User: Which surface of its target does this antibody Fv cover?

The target, from the beta-lactamase sensor-transducer BlaR1 of Bacillales: MIKKNEKYELYGKTGTGIVNGKYNNGWFVGYVITNHDKYYFATHLSDGNPSGKNAELISEKILKEMGVLNGQ

The starting design: VH: QVQLQQSGPELVRPGASVKISCKASGYVSLLAEFNWVKQRPGQGLEWIGWIDYYNGDTKYNEKFKGKATLTVDKSSSTAFMQLSSLTSEDSAVYFCATDGTVYLDYWGQGTTVTVSS VL: DIVMTQAAFSNPVTLGTSASISCRSSKSLLGRNGDTFLYWYLQRPGQSPQLLIYRVSNRFSGVPDRFSGSGSGTDFALRISRVEAEDVGVYYCGQVRDDLATFGTGTKLELK

Here is the predicted structure of the unmutated complex.
């Protein structure tokens, strides 16, 4: 469990992929339970700053922009 | 985990305004909400409101509407609270706190505001 | 607003004995999906509050297992077994229903 409040419950796990001893990709796989729905998602980064933590931040941005975390 | 560092003590005159800050260091989730809590000397805790770190949406305790204004600057990971039209009743320690994993799990050190008559 | 009621003082305690602190809410704290959004905080003299217990009975990270929470609906308790000197301070219960938080008035725990 990453975060739980009256509006939603967020679950997930990060990971950083290693290719030839170098970080090569980041991922975050999880789901969120809202008042009305359950959303499953996977986020994968392969360039820039590809860490699992950055994949989680991007997932959080997408969830906020979808407008599904506000309790409505 | 996040650490919250608040701005230093303020001595202000009645009728003035003051703006205090709460800077987060470490990882700050885009889902974080910054809460503000008032504590008068020798008294309990009183919730003021929260601000959404990502989009700046706010919710206020009705008692503090018109008194407190909350803002956030994502580029510096800093939340702010402005208190207006200060009276002696506004003299207190003001805390910021987050809802990292659970409600109000991380707290700043507090900022003392003293309104001199 | 949901009013949270606590006694201002607990009886002074002897080190190593148990203490219990009560909290009552003016309305049920049972939220959606069966969770109850009741929290306990400790404020030691001169310090910020710190979270002890979340959602009635869950100990926050680093909180000793001698702290336990219980209750439901409108009646809640924090129990401290084997009280230590570091447990001295003011204990607040708090709630957050519908994004509107309120705190109890605080219960001061003192050593004999």
């Amino acid at each position: 469990m990453i975060k739980k409040n009256e509006k939603y419950e967020l679950y997930g796990k990060t990971g950083t992929g290693i290719v030839n001893g170098k970080y090569n990709n980041g991922w975050f796989v999880g789901y969120v339970i809202t008042n009305h729905d359950k959303y499953y998602f996977a986020t994968h980064l392969s360039d820039g700053n590809p860490s699992g933590k950055n994949a989680e931040l991007i997932s959080e941005k997408i969830l906020k922009e979808m407008g599904v975390l506000n309790g409505q | 985990q996040v650490q919250l560092q608040q701005s230093g003590p303020e001595l202000v005159r009645p009728g003035a305004s003051v703006k205090i800050s709460c800077k987060a260091s470490g990882y700050v989730s885009l889902l974080a909400e910054f809460n503000w809590v008032k504590q008068r000397p020798g008294q309990g805790l009183e919730w003021i409101g929260w601000i959404d770190y990502y989009n700046g949406d706010t919710k206020y305790n009705e008692k503090f509407k018109g008194k407190a204004t909350l803002t956030v600057d994502k580029s510096s990971s800093t939340a702010f609270m402005q208190l207006s039209s200060l009276t002696s009743e506004d003299s207190a320690v003001y805390f910021c706190a987050t809802d990292g994993t659970v409600y109000l799990d991380y707290w700043g050190q507090g900022t003392t505001v003293t309104v001199s008559s | 607003d949901i009013v949270m009621t606590q006694a201002a003082f607990s009886n002074p305690v002897t080190l190593g004995t148990s203490a219990s602190i009560s909290c009552r809410s003016s309305k049920s704290l049972l939220g959606r999906n069966g969770d109850t959004f009741l929290y306990w905080y400790l404020q030691r003299p001169g310090q910020s509050p710190q979270l002890l217990i979340y959602r009635v009975s869950n100990r926050f990270s680093g909180v000793p297992d001698r702290f336990s929470g219980s209750g439901s609906g409108t009646d809640f308790a924090l129990r401290i077994s084997r009280v230590e000197a570091e447990d001295v301070g003011v204990y607040y219960c708090g709630q957050v229903r519908d994004d509107l938080a309120t705190f109890g008035t605080g219960t001061k725990l003192e050593l004999k």

Reply: It covers a charged patch. VH lies along the helical stretch from Lys53 to Glu65 and reaches Lys3, while VL meets Lys4 through Lys7. Binder residues carry VH or VL and are numbered sequentially along each chain; unlabelled residues are the target's. Every structure and binding outcome here comes from computation rather than experiment.

User: The first round is VH L31F+Y54L. VH Leu31 packs against Tyr8, Glu60, Lys64 and Leu69. VH Tyr54 lies on Lys61, Lys64 and Glu65, hydrogen-bonding to the last. True or false: predicted binding weakens.

Reply: True. The phenylalanine trades Tyr8 and Lys64 for Leu10 and Glu56, and the leucine moves to Leu57 and Glu60. The Glu65 bond and VH Tyr27's contacts disappear, suggesting a poorer fit along the helix.

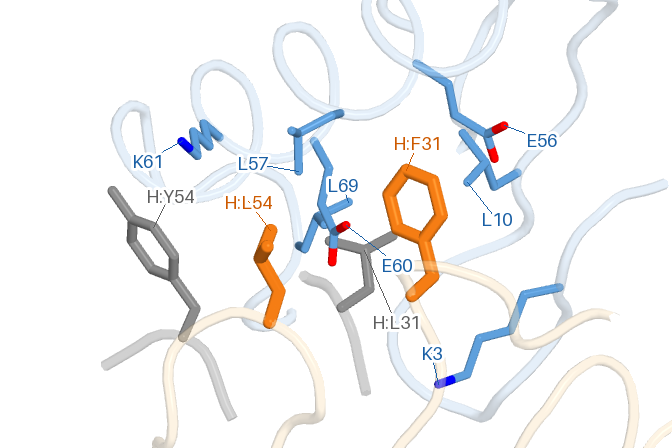
VH L31F+Y54L near Leu10, Glu56, Leu57 and Glu60, with old side chains gray, new ones orange and target residues blue. Here and below, any dashes link polar atoms that lie close in one sampled model; the text follows the consensus of the predictions, so the two can differ.

User: VH Tyr27 touches Lys53 and Leu57 and hydrogen-bonds to Glu60. With VH Y27N+Y54D, which also replaces the ring beside Glu65, would predicted binding stay the same?

Reply: No, it would fall sharply, with no reliable pose. Both rings are lost, and aspartate may repel Glu65.

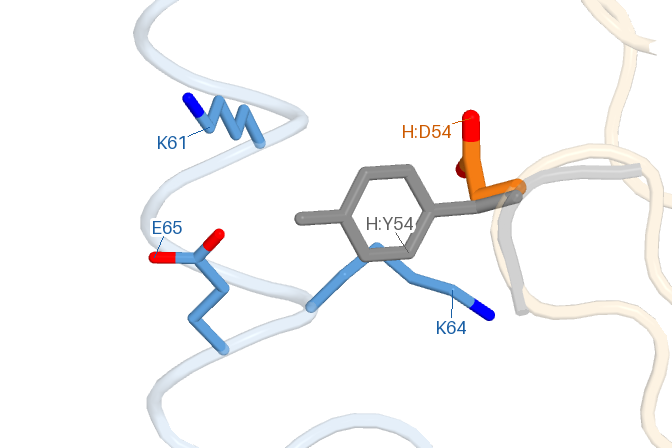
VH Y54D overlaid on the earlier pose, beside Lys61, Lys64 and Glu65.

User: VH L31Y+E33Q replaces the leucine by Tyr8 and a glutamate that grazes Lys7. True or false: this costs predicted binding.

Reply: True, heavily, and the placement becomes uncertain. Tyrosine may suit the leucine's niche poorly, while glutamine removes a negative charge facing a lysine-rich segment.

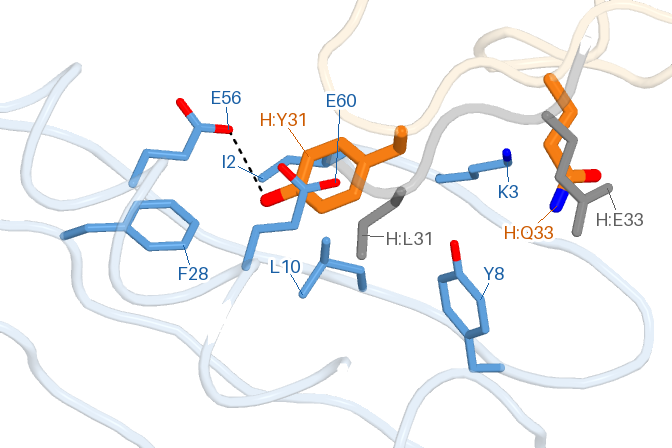
VH L31Y+E33Q with Lys3, Tyr8, Leu10 and Glu60.

User: VH L31F+D52E changes that leucine and the aspartate salt-bridged to Lys64. True or false: the variant is predicted to bind less tightly.

Reply: True, far less, and it has no dependable pose. VH L31F fares less badly in round one, so glutamate's extra length may matter, though the accompanying changes differ.

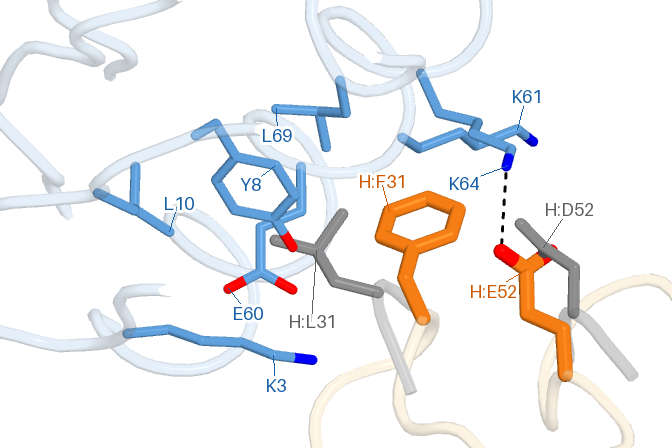
VH L31F+D52E with Tyr8, Glu60, Lys64 and Leu69.

User: If VH L31A+Y54F, at the Tyr8 and Glu65 contacts, were the only difference, would computed binding hold steady?

Reply: No, it would decrease. Alanine keeps the backbone hydrogen bond to Lys3 but none of leucine's packing. Phenylalanine keeps the ring's packing but cannot hydrogen-bond to Glu65. Either loss could account for it.

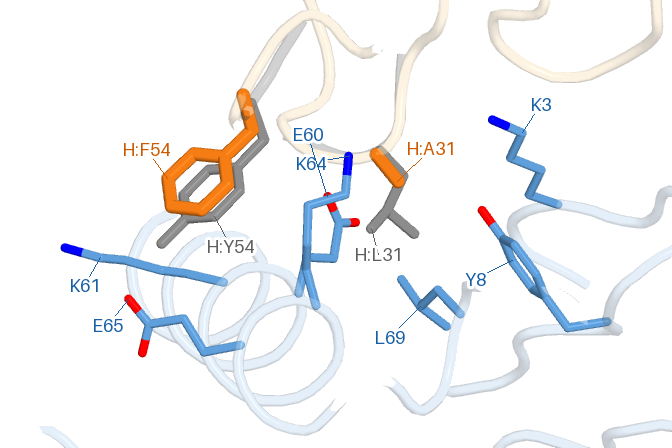
VH L31A+Y54F with Lys3, Tyr8, Lys64 and Glu65.

User: VH Thr101 brushes Ile2, Lys3 and Lys4, and VL Asp35 forms a salt bridge with Lys4 near Glu9. True or false: VH T101V plus VL D35L gives up predicted binding.

Reply: True, a great deal, and the model cannot place it confidently. Two polar groups become hydrophobic, probably leaving Lys4 without its charge partner.

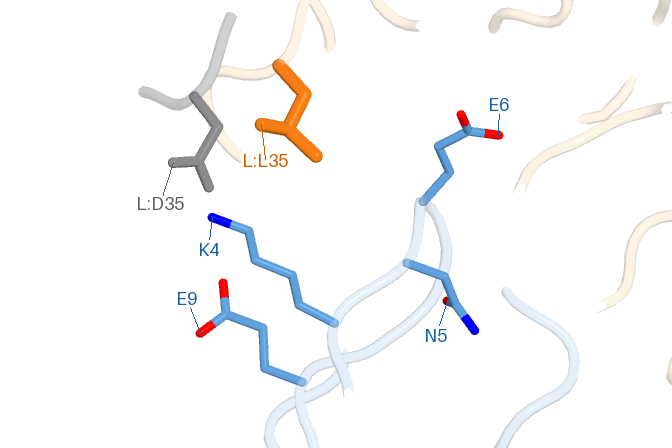
VL D35L with Lys4, Asn5, Glu6 and Glu9.

User: VH Asp99 holds Lys3 through packing, a salt bridge and a backbone hydrogen bond. VL Asp98 bonds to Glu6 through backbone, despite their like charges. True or false: VH D99H plus VL D98W has weaker modelled binding.

Reply: True, much weaker, with no trustworthy pose. Histidine gives up the negative charge, and tryptophan may crowd Glu6.

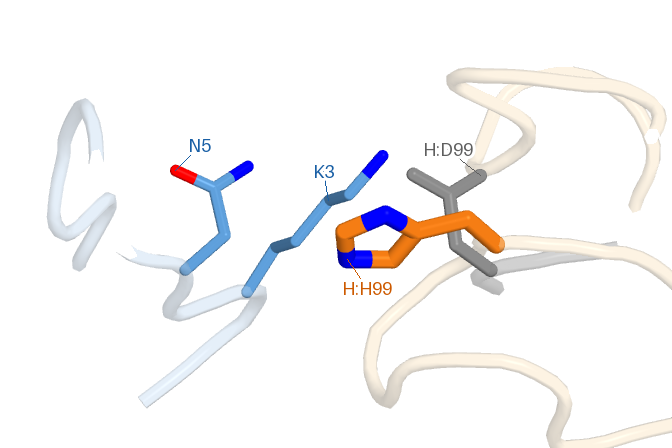
VH D99H overlaid on the earlier pose, beside Lys3 and Asn5.

User: VH D52K plus VL D35P replaces the aspartates paired with Lys64 and Lys4. Would predicted binding be unchanged?

Reply: No, it would drop steeply, leaving the pose unresolved. Neither replacement can salt-bridge to a lysine, and the new lysine probably repels Lys64.

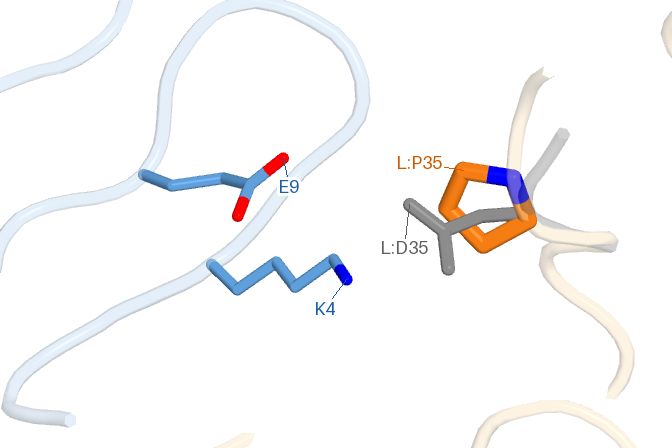
VL D35P overlaid on the earlier pose, beside Lys4 and Glu9.

User: VH Ser29 hydrogen-bonds to Glu60, which VH Leu31 also touches. True or false: VH S29R+L31R sacrifices predicted binding.

Reply: True, a large amount, and no convincing pose emerges. Arginine could pair with Glu60, but two long, positive side chains may be hard to fit between Lys3 and Lys64.

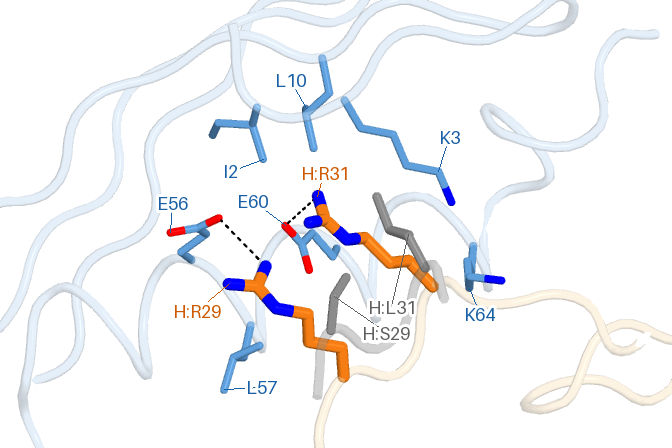
VH S29R+L31R with Lys3, Glu56, Glu60 and Lys64.

User: VH Ala32 only skims Lys3, and VH Tyr103 has no lasting contact. True or false: VH A32I+Y103E is predicted to bind less tightly.

Reply: False; it is predicted to bind more tightly and becomes the best design so far. The glutamate packs against Asn5, while the isoleucine still only skims Lys3. VH Glu33 takes over the Lys3 salt bridge from VH Asp99, and VL Arg55 bonds to the Lys4 backbone, though VH Tyr27 loses Leu57 and Glu60. Extra negative charge may suit the nearby lysines, but neither change is tested alone.

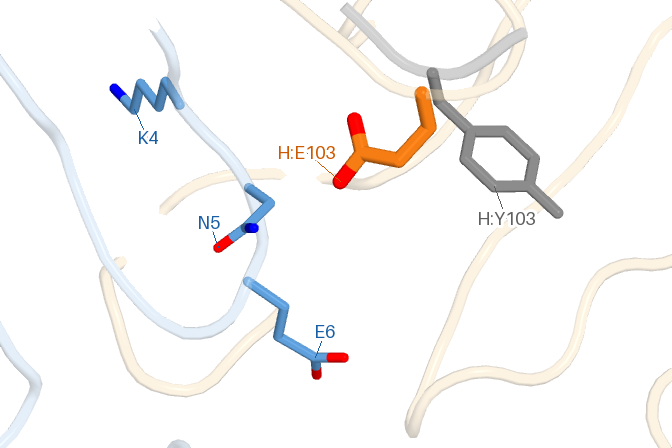
VH Y103E with Lys4, Asn5 and Glu6.

User: On that design, VH Thr101 shares a backbone hydrogen bond with Lys4, and VL Asp98 has one with Glu6. With VH T101S plus VL D98N, would predicted binding remain the same?

Reply: No, it would increase, so both changes join the best design so far. Both bonds persist, although VL Arg55 loses its bond to Lys4. Asparagine plausibly relieves repulsion from Glu6; the contacts reveal no role for the serine substitution.

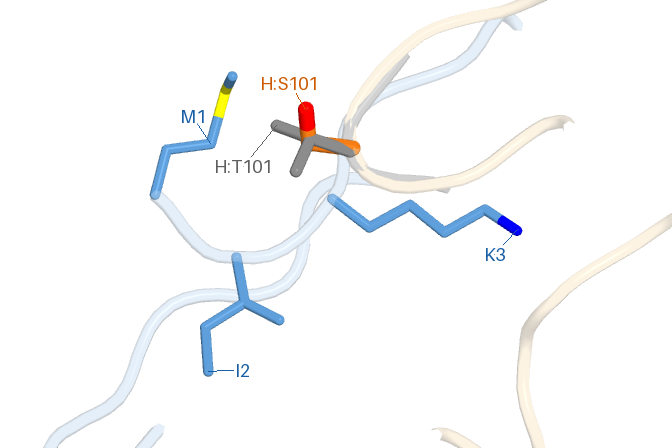
VH T101S with Met1, Ile2 and Lys3.

User: VH Y54H plus VL D35E alters the ring on Lys61, Lys64 and Glu65 and the partner of Lys4. True or false: predicted binding is lost.

Reply: True, a lot of it. Glutamate keeps the Lys4 salt bridge and adds packing, but histidine touches only Lys64, and VH Val28 loses a backbone bond to Lys53. Reduced contact with the helix is the likelier cause.

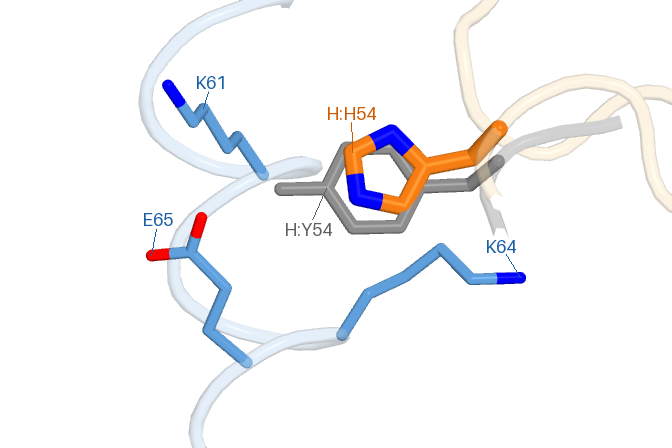
VH Y54H with Lys61, Lys64 and Glu65.

User: VH Glu103 rests on Asn5, and VL Asn33 hydrogen-bonds to that residue's backbone. True or false: VH E103Y plus VL N33D binds less tightly in the model.

Reply: True. Neither new residue keeps a stable contact. The Lys3 salt bridge returns from VH Glu33 to VH Asp99, and VH Val28's Lys53 bond and VL Arg97's packing on Glu6 go. Contact with Asn5 seems valuable, though the two changes cannot be separated.

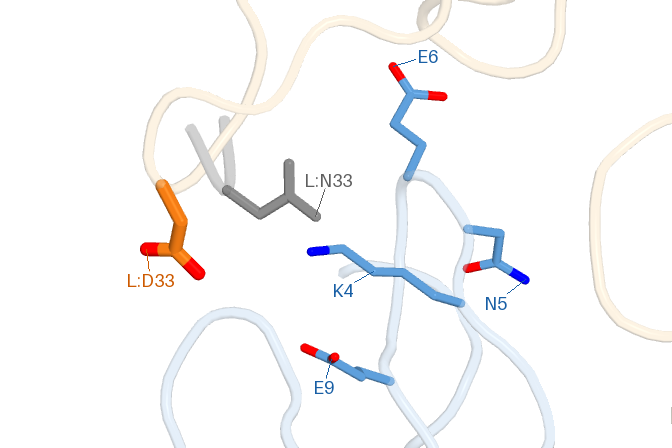
VL N33D with Lys4, Asn5, Glu6 and Glu9.

User: VH Leu30 packs against Leu57 and Lys61, and VL Phe37 against Asn5 and Glu6. Would VH L30Q plus VL F37S leave predicted binding as it is?

Reply: No, it would fall greatly, with the docking in doubt. Polar replacements probably strip useful hydrophobic packing from both sides of the site.

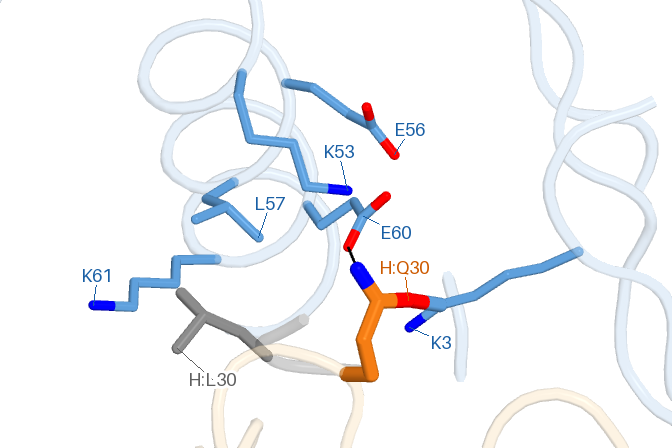
VH L30Q with Lys53, Leu57, Glu60 and Lys61.

User: VH L31K plus VL D99R replaces the leucine against Tyr8 and Leu69 and an aspartate salt-bridged to Lys7. True or false: this costs predicted binding.

Reply: True, substantially. The lysine gains salt bridges to Glu56 and Glu60 but leaves Tyr8, Lys64 and Leu69. The arginine touches Asn5 and Lys7 with no salt bridge, and VH Leu30 loses Leu57. The new charge pairs apparently cannot repay those losses.

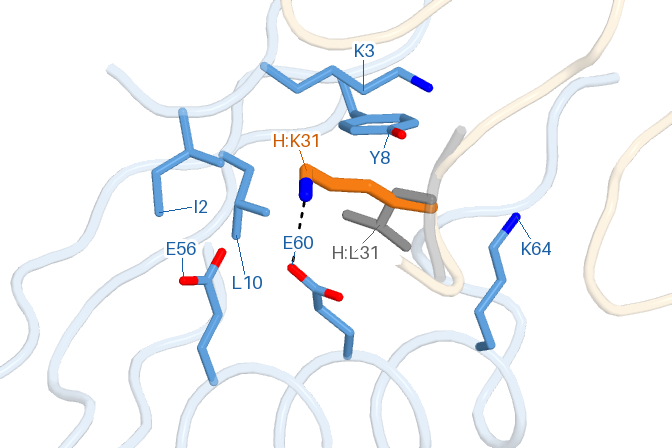
VH L31K with Lys3, Leu10, Glu56 and Glu60.

User: Which design is best overall, and what does this target want?

Reply: The best carries VH A32I+T101S+Y103E and VL D98N. It is predicted to bind far better than the start, with a confidently modelled interface.

Its sequence: VH: QVQLQQSGPELVRPGASVKISCKASGYVSLLIEFNWVKQRPGQGLEWIGWIDYYNGDTKYNEKFKGKATLTVDKSSSTAFMQLSSLTSEDSAVYFCATDGSVELDYWGQGTTVTVSS VL: DIVMTQAAFSNPVTLGTSASISCRSSKSLLGRNGDTFLYWYLQRPGQSPQLLIYRVSNRFSGVPDRFSGSGSGTDFALRISRVEAEDVGVYYCGQVRNDLATFGTGTKLELK

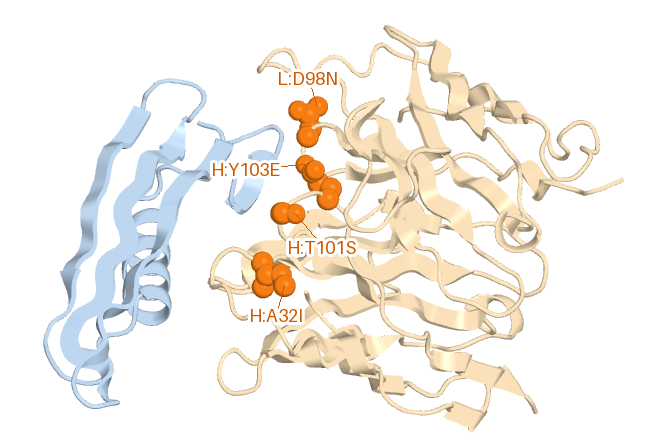
The final complex, with the target pale blue, the binder pale orange and changed side chains as orange spheres.

Along the helix, the predictions favor leucines at VH 30 and 31 for packing, serine at VH 29 for Glu60, and tyrosine at VH 54, whose ring covers Lys61 and Lys64 while its hydroxyl can reach Glu65.

They favor acidic partners for the lysines: VH Glu33 and VH Asp99 at Lys3, VL Asp35 at Lys4, VL Asp99 at Lys7 and VH Asp52 at Lys64. Around Asn5 and Glu6, they favor VH Glu103, VL Asn33, aromatic VL Phe37, positive VL Arg97 and neutral VL Asn98, with small VH Ser101 at the Lys4 backbone.

They disfavor removing or reversing those acidic charges, replacing VH Tyr54, and putting alanine, aromatic or positive residues at VH 31. Because every change comes paired, each single-position preference remains an inference.